Client: Which surface of the target does the binder cover?

Consultant: A largely helical, acid-rich stretch near the C-terminus of a DUF2267 domain-containing protein from Halobacteria, along with the adjoining loops. The structures and binding effects here, however believable, are computed and not measured.

Client: The target sequence is: MNYKEFIGHVQHRLEYGQFGHAVRTTRAVLTTLGERIQEGEATDLASPIPMEIDRYLTEVEHGQRFDYQEFLDRVAERDRGGVDGADANYRAQQVLAVVAADVPAGNLEKIRDQLPDDFEPLFDHLETPTK

The starting nanobody is: DVQLQESGGGLVQAGGSLRLSCAASGSVSSFFSMGWWRQAPGKEREFVARILKNGGTLLADSVKGRFTISIDSAENTLALQMNRLKPEDTAVYYCFAKRGEVYWGQGTQVTVSS

Structure prediction before any mutation:
């Protein structure tokens, strides 16, 4: 998936009228995820993602320990410019759905296993739809 | 603490089926999720399947349509039904369960011969 396709899918899922809003939301979510996980997991996850986007995951201070509420607070702060913070969970979920379409399941499942249980909402929508 | 024990591994011809079971020392309903990873000789561990407390499932693309993951609450076991087995399915299969931490079984060998 190339850069425009990736961001276009995020834009479509979030029903954004502007491409730039989808870029901002993608950056907010992936930067915050990159901070929460270890460098190795961030690098593995970023490998199949377009180069313009992989830097959001990799060019951060990794391995910070914070809970899911703080994750959402950081996303909302970074994504202030046109959306309210009440939707931060939904925005994070939709960005992760586009990532999941592009990466091997094991890369995300490894991350899921290392996060505290309160992070489970981040992954809820990745289940098989037929279930 | 939580103990997981796999069973049902063995030798099977290509195209055959096996059913793996994972017994848990605590209630299977107490975990957020359970599942399977596998490791072939000389390879990194590979995700196989996860089943969530709410019944949702996730399977790796390499096993979709061939493997089914389920929980038997009456038997207090996790199961992996493996159909249409291929030589590339040969691996040690590890059960896992997540409740805060991830708990692992000791593994069971599955060998698929041509």
């Amino acid at each position: 998936m190339n850069y425009k396709e990736f961001i276009g899918h995020v834009q479509h899922r979030l029903e954004y009228g502007q491409f730039g809003h989808a870029v901002r939301t993608t950056r907010a979510v992936l930067t915050t995820l990159g901070e929460r996980i270890q460098e190795g997991e961030a690098t593995d996850l970023a490998s199949p993602i377009p180069m313009e986007i992989d830097r959001y995951l990799t060019e951060v201070e990794h391995g910070q320990r914070f809970d899911y509420q703080e994750f959402l607070d950081r996303v909302a702060e970074r994504d202030r410019g046109g959306v309210d913070g009440a939707d931060a969970n939904y925005r994070a979920q939709q960005v992760l759905a586009v990532v999941a379409a592009d990466v091997p399941a094991g890369n995300l499942e490894k991350i899921r296993d290392q996060l505290p249980d309160d992070f489970e909402p981040l992954f809820d929508h990745l289940e098989t739809p037929t279930k | 603490d939580v103990q997981l024990q796999e069973s049902g591994g063995g030798l099977v011809q290509a195209g055959g089926s096996l059913r793996l079971s994972c017994a848990a020392s605590g209630s299977v309903s107490s975990f957020f999720s359970m599942g399977w990873w596998r490791q072939a000789p000389g390879k990194e561990r590979e995700f196989v399947a996860r089943i969530l407390k709410n019944g949702g499932t996730l399977l790796a693309d390499s096993v979709k349509g061939r493997f089914t993951i389920s929980i038997d609450s009456a038997e207090n076991t996790l199961a992996l039904q493996m159909n249409r087995l291929k030589p590339e399915d040969t691996a040690v299969y590890y059960c896992f369960a997540k409740r805060g931490e991830v708990y692992w079984g000791q593994g069971t060998q599955v060998t698929v011969s041509s």

Consultant: Numbering runs sequentially along each chain, without an antibody scheme. Every residue we discuss from 105 upward is the target's, and the lower numbers are the binder's. The best design so far is the reference.

Client: Start with R50K/G100Y. Arg50 in CDR2 forms salt bridges with the target's Glu109 and Asp113 and rests against Arg112. The backbone of Gly100 in CDR3 hydrogen-bonds to Asp117. Can you summarise the consequence?

Consultant: Sharply reduced predicted binding, with no reliable docking arrangement. Lysine may not span the acids as arginine's broad tip does, or tyrosine may crowd the loop. The effects can't be separated.

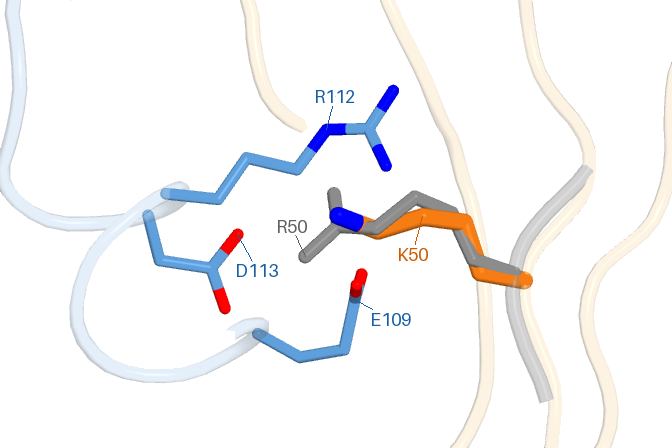
R50K, overlaid on the reference pose near Glu109, Arg112 and Asp113, with the old side chain gray, the new one orange and target residues blue. Each close-up shows one of several predicted models, with close polar atoms joined by dashes; a bond that most other predictions lack is treated as absent in the text.

Client: Does R50K/G55S improve binding? It replaces the same arginine, plus a CDR2 glycine with no lasting target contact.

Consultant: No, predicted binding is far worse, again without a dependable pose. R50K is common to both candidates, which suggests positive charge alone is insufficient there, though neither isolates it.

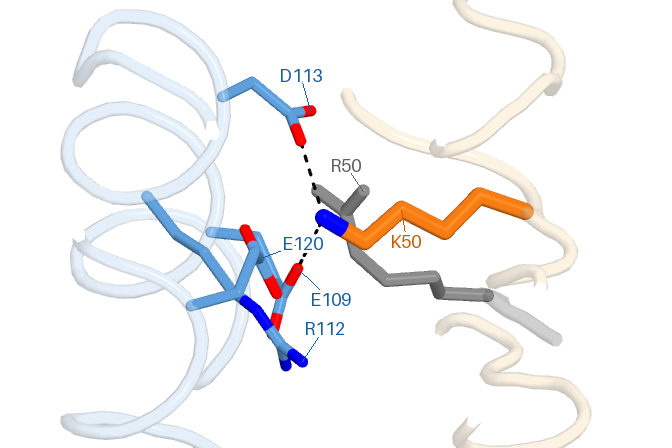
R50K beside the target's Glu109, Arg112, Asp113 and Glu120.

Client: Lys98 in CDR3 lies against Asp113, hydrogen-bonds to the Leu115 backbone and pairs with Asp117. Is binding impaired by K98Q?

Consultant: Yes, severely in the prediction, and the binder has no clear placement. Glutamine can donate hydrogen bonds, but is shorter and lacks the charge this acidic spot probably needs.

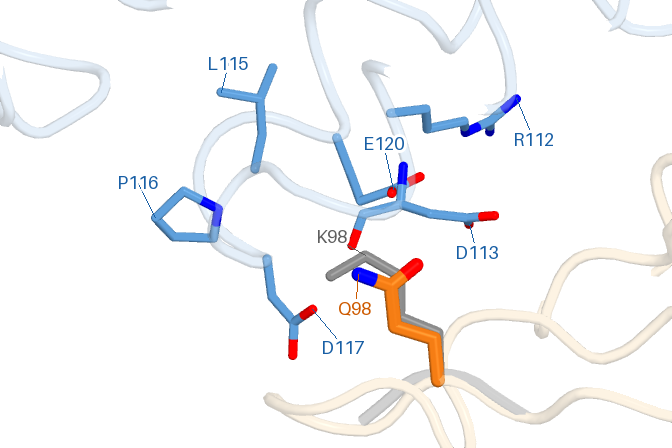
K98Q, overlaid on the reference pose near Asp113, Leu115 and Asp117.

Client: We're deciding what to keep. Should K98I, replacing that same Asp117 partner, bind worse than the reference?

Consultant: Yes, it is expected to be far worse, with no trustworthy pose. Isoleucine offers neither charge nor side-chain hydrogen bonds. Both replacements point to lysine's charged tip as an anchor.

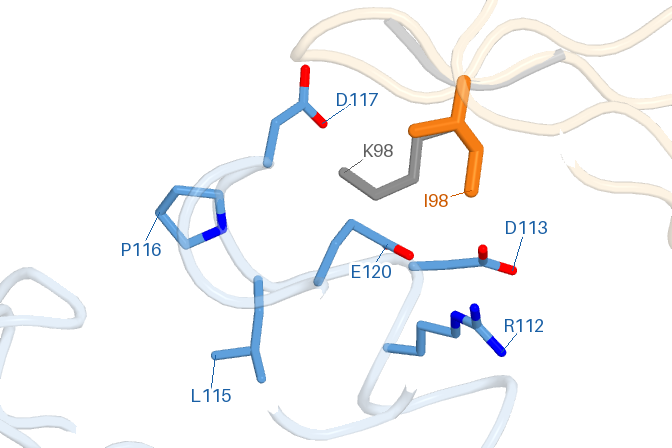
K98I, overlaid on the reference pose near Asp113, Leu115 and Asp117.

Client: Any binding penalty from G55K/F96H? Gly55 has no regular partner, and Phe96 in CDR3 only grazes Asp113.

Consultant: None; it's a predicted bonus, and this becomes the reference. Lys55 forms a salt bridge with Asp124, and His96 hydrogen-bonds to Asp113. The binder's Leu58 shifts from Glu109 to Glu127, and Trp37 leaves Gly106. Both mutations give an acid a polar partner, so either or both could be responsible.

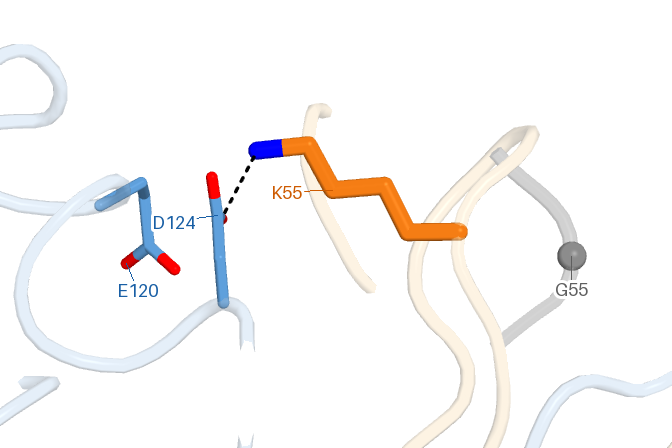
G55K near the target's Glu120 and Asp124, with the old binder overlaid on the new pose.

Client: What is the consequence of R50S/L52I? Arg50 still bridges Glu109 and Asp113, while Leu52 in CDR2 leans on Glu127.

Consultant: Reduced binding, as modelled. Ile52 keeps the Glu127 contact, but Ser50 just brushes Glu109. The lost salt bridges are the likelier cause, although the mutations come together.

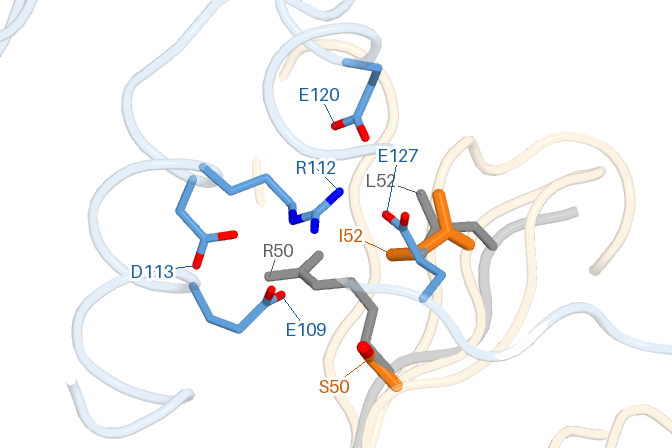
R50S/L52I with the target's Glu109, Arg112, Asp113 and Glu127.

Client: Does H96M, replacing the histidine that hydrogen-bonds to Asp113, improve binding?

Consultant: No, it makes predicted binding worse. Met96 hardly reaches Asp113. The Lys55 backbone gains a hydrogen bond to Thr130 and Leu58 returns to Glu109, apparently without compensating. I infer that histidine's hydrogen bond is useful.

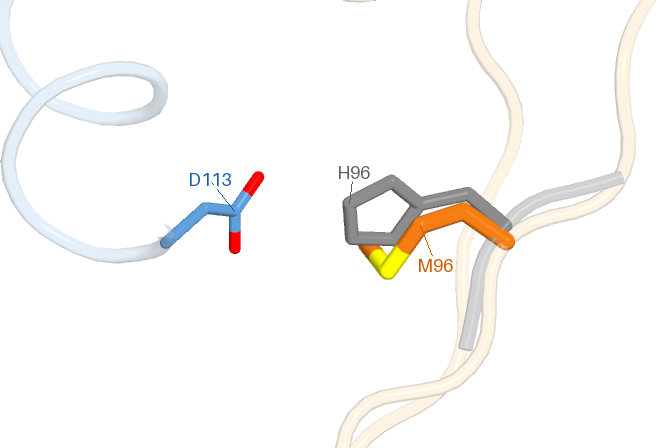
H96M next to the target's Asp113.

Client: Is binding impaired by L52K/H96R? Leu52 contacts Glu127, and His96 bonds to Asp113.

Consultant: Yes, heavily in the prediction, and no convincing pose emerges. Positive charge is evidently no general recipe for this acidic surface. These long side chains might crowd or repel the binder's Arg50 and Lys98, but I can't assign the blame.

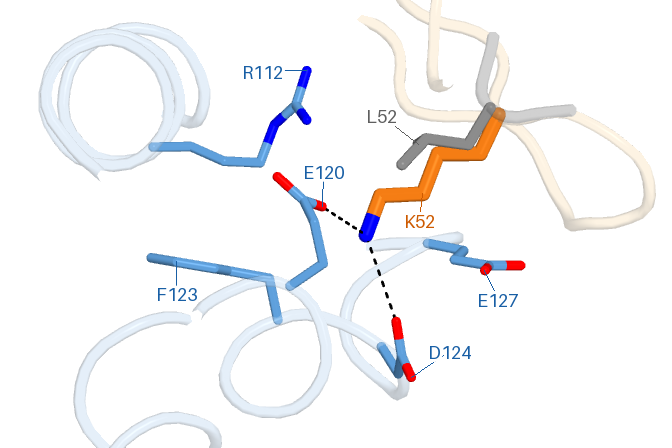
L52K among the target's Arg112, Glu120, Asp124 and Glu127.

Client: Should L52H alone, changing that Glu127 contact, bind worse than the reference?

Consultant: No, it is computed to be about the same. His52 hydrogen-bonds to Arg112 and nestles against it and Asp124. The binder's Ser33 also bonds to Arg112, and Glu44 pairs with Lys110. Arg50 gains a bond to the Leu126 backbone but loses its Asp113 salt bridge and Arg112 packing. Gains and losses seem to cancel, and Leu52 stays.

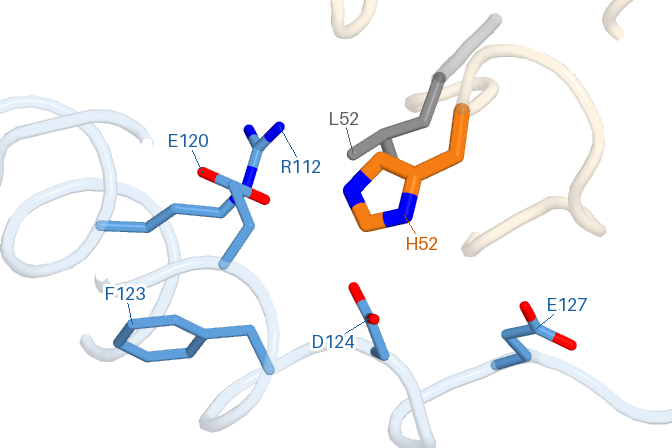
L52H among the target's Arg112, Glu120, Asp124 and Glu127.

Client: Gly56 in CDR2 skims the target loop from Glu127 to Thr130. Any penalty from G56I?

Consultant: Yes, a predicted penalty. Ile56 presses on Glu127, but Lys55 loses its Asp124 salt bridge and Thr57 its backbone hydrogen bond with Thr128. A side chain here probably displaces the loop that holds those neighbours in position.

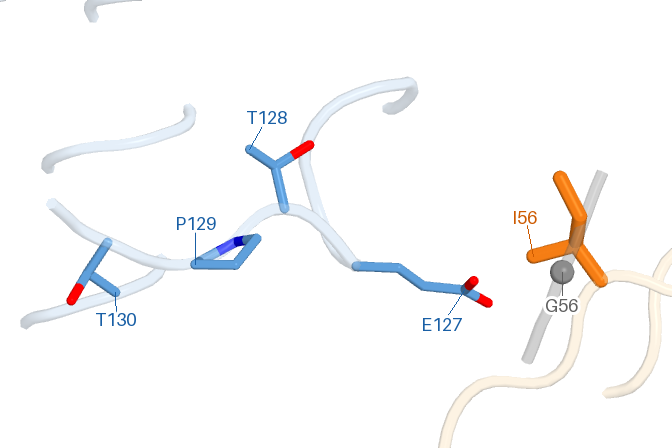
G56I beside the target's Glu127, Thr128, Pro129 and Thr130.

Client: How would you summarise L52V, which shortens the leucine resting on Glu127?

Consultant: Enhanced predicted binding, making it the new reference. Val52 still meets Glu127, Lys55 now also packs against Asp124, and His96 against Asp113. Leu58 moves from Glu127 to Glu109. The smaller side chain may let its neighbours settle closer.

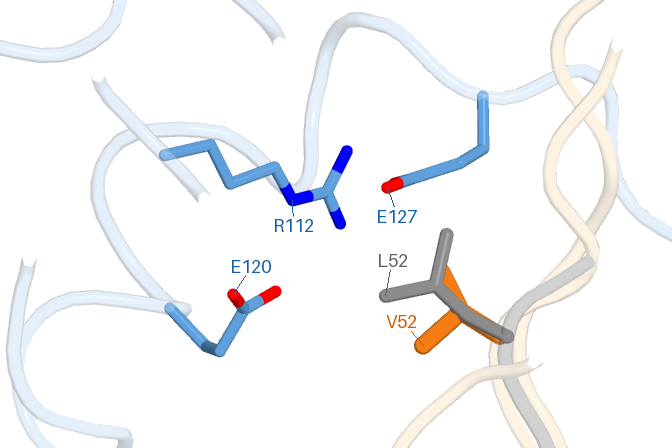
L52V with the target's Arg112, Glu120 and Glu127.

Client: Thr57 in CDR2 makes that backbone-to-backbone hydrogen bond with Thr128. Does T57I improve binding?

Consultant: No, it's roughly neutral in the model, so we keep threonine. The bond survives, presumably because it needs no side-chain atoms and both residues have a similar branched shape.

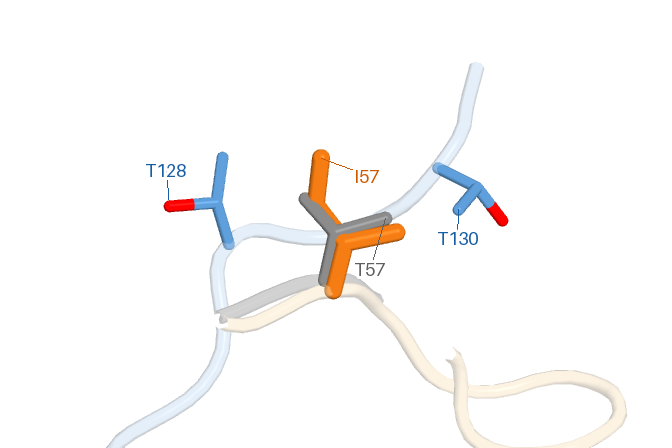
T57I near the target's Thr128 and Thr130.

Client: Phe32 in CDR1 began against Asp117 and now sits on Glu120. Is binding impaired by F32Y?

Consultant: No, it's predicted to be preserved, and the reference stands. Tyr32 also sits on Glu120, and Arg50 adds a hydrogen bond to the Glu109 backbone. The extra hydroxyl appears to contribute little.

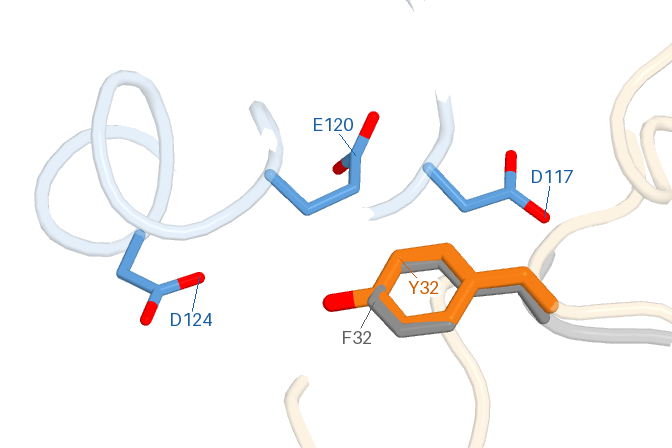
F32Y near the target's Asp117, Glu120 and Asp124.

Client: Should G56A/G100L bind worse than the reference? Gly56 lightly touches the Glu127 loop, and the Gly100 backbone bonds to Asp117.

Consultant: Yes, far worse by prediction. Ala56 meets Glu127, but Leu100 has no stable contact, Lys55 loses Asp124 and His96 loses its packing on Asp113. New hydrogen bonds, from the Lys55 backbone to Thr130 and from Lys98 to the Arg112 backbone, don't rescue it. Losing Asp124 echoes G56I, though either glycine may matter.

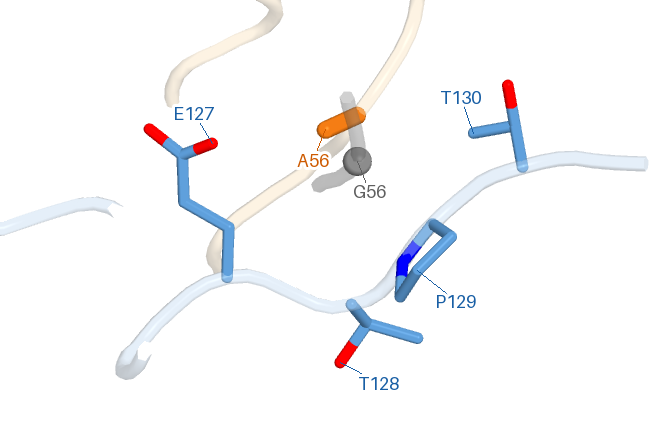
G56A beside the target's Glu127, Thr128, Pro129 and Thr130.

Client: Any penalty from R50D? Arg50 pairs with Glu109 and Asp113, but also lies close to the like-charged Arg112.

Consultant: Yes, a large predicted penalty. Asp50 forms a salt bridge with Arg112, but gives up those with the acids and puts negative charge beside Glu109. Satisfying the acids seems to matter much more than avoiding the target's arginine.

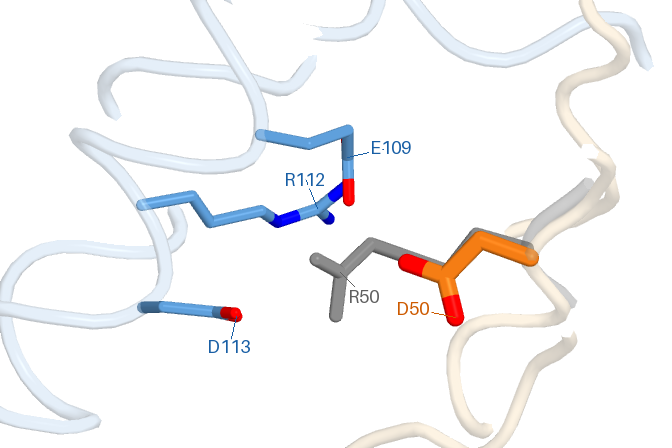
R50D with the target's Glu109, Arg112 and Asp113.

Client: What is the consequence of F32V, removing the ring that rests on Glu120?

Consultant: Enhanced binding is expected, and it becomes the reference. Val32 contacts both Asp117 and Glu120, so a compact side chain may fit there better than a ring. Arg50 gains the bond to the Glu109 backbone, but it did with F32Y too, so that alone is unlikely to explain the gain.

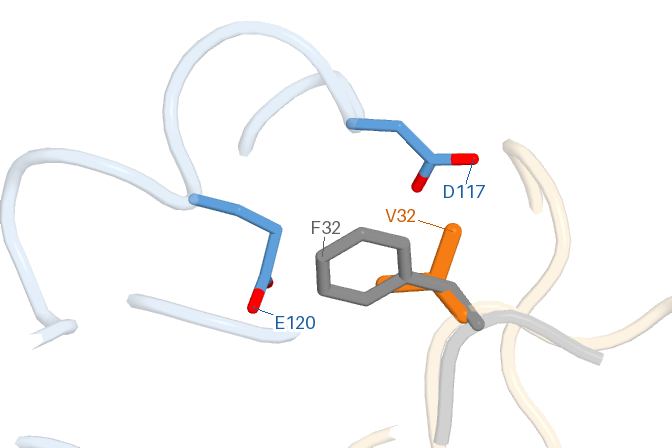
F32V beside the target's Asp117 and Glu120.

Client: Val102 in CDR3 lies against Asp113. Does V102Y improve binding?

Consultant: No, modelled binding is worse. Tyr102 keeps that contact, but His96 loses its packing on Asp113 and Arg50 its bond to the Glu109 backbone. The ring probably disturbs a crowded site.

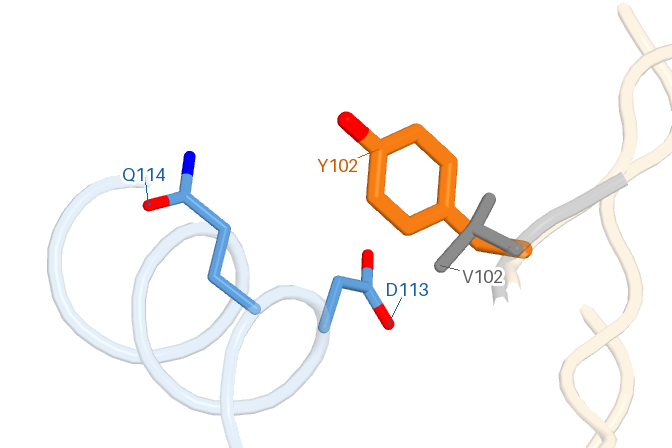
V102Y near the target's Asp113 and Gln114.

Client: Which design is best overall?

Consultant: The one carrying F32V/L52V/G55K/F96H. It has a confidently modelled interface and is predicted to bind far better than the starting nanobody.

Its sequence is: DVQLQESGGGLVQAGGSLRLSCAASGSVSSFVSMGWWRQAPGKEREFVARIVKNKGTLLADSVKGRFTISIDSAENTLALQMNRLKPEDTAVYYCHAKRGEVYWGQGTQVTVSS

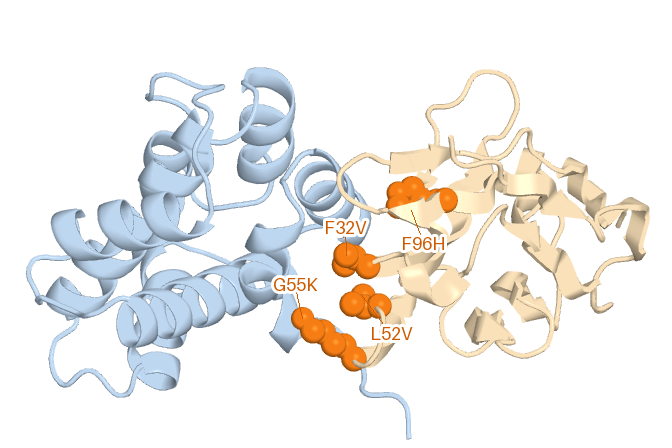
The whole final complex, with the target pale blue, the binder pale orange and side chains that differ from the start as orange spheres.

Client: So what does this target want from a binder?

Consultant: The predictions favor precisely placed partners for its acids: Arg50 for Glu109 and Asp113, Lys98 for Asp117 and the Leu115 backbone, hydrogen-bonding His96 for Asp113, and probably Lys55 for Asp124. Around these they favor compact valines at binder positions 32, 52 and 102.

They also favor glycine at 56, and tentatively at 100, preserving the backbone bonds from Thr57 to Thr128 and from Gly100 to Asp117. Position 57 accepts threonine or isoleucine. Framework residues Trp37, Phe47 and Glu44 cover the target helix from Ala105 to Lys110, though no candidate varies them.

The predictions argue against replacing Arg50 or Lys98, adding bulk at 56 or 102, and assuming that extra positive charge helps wherever it is placed.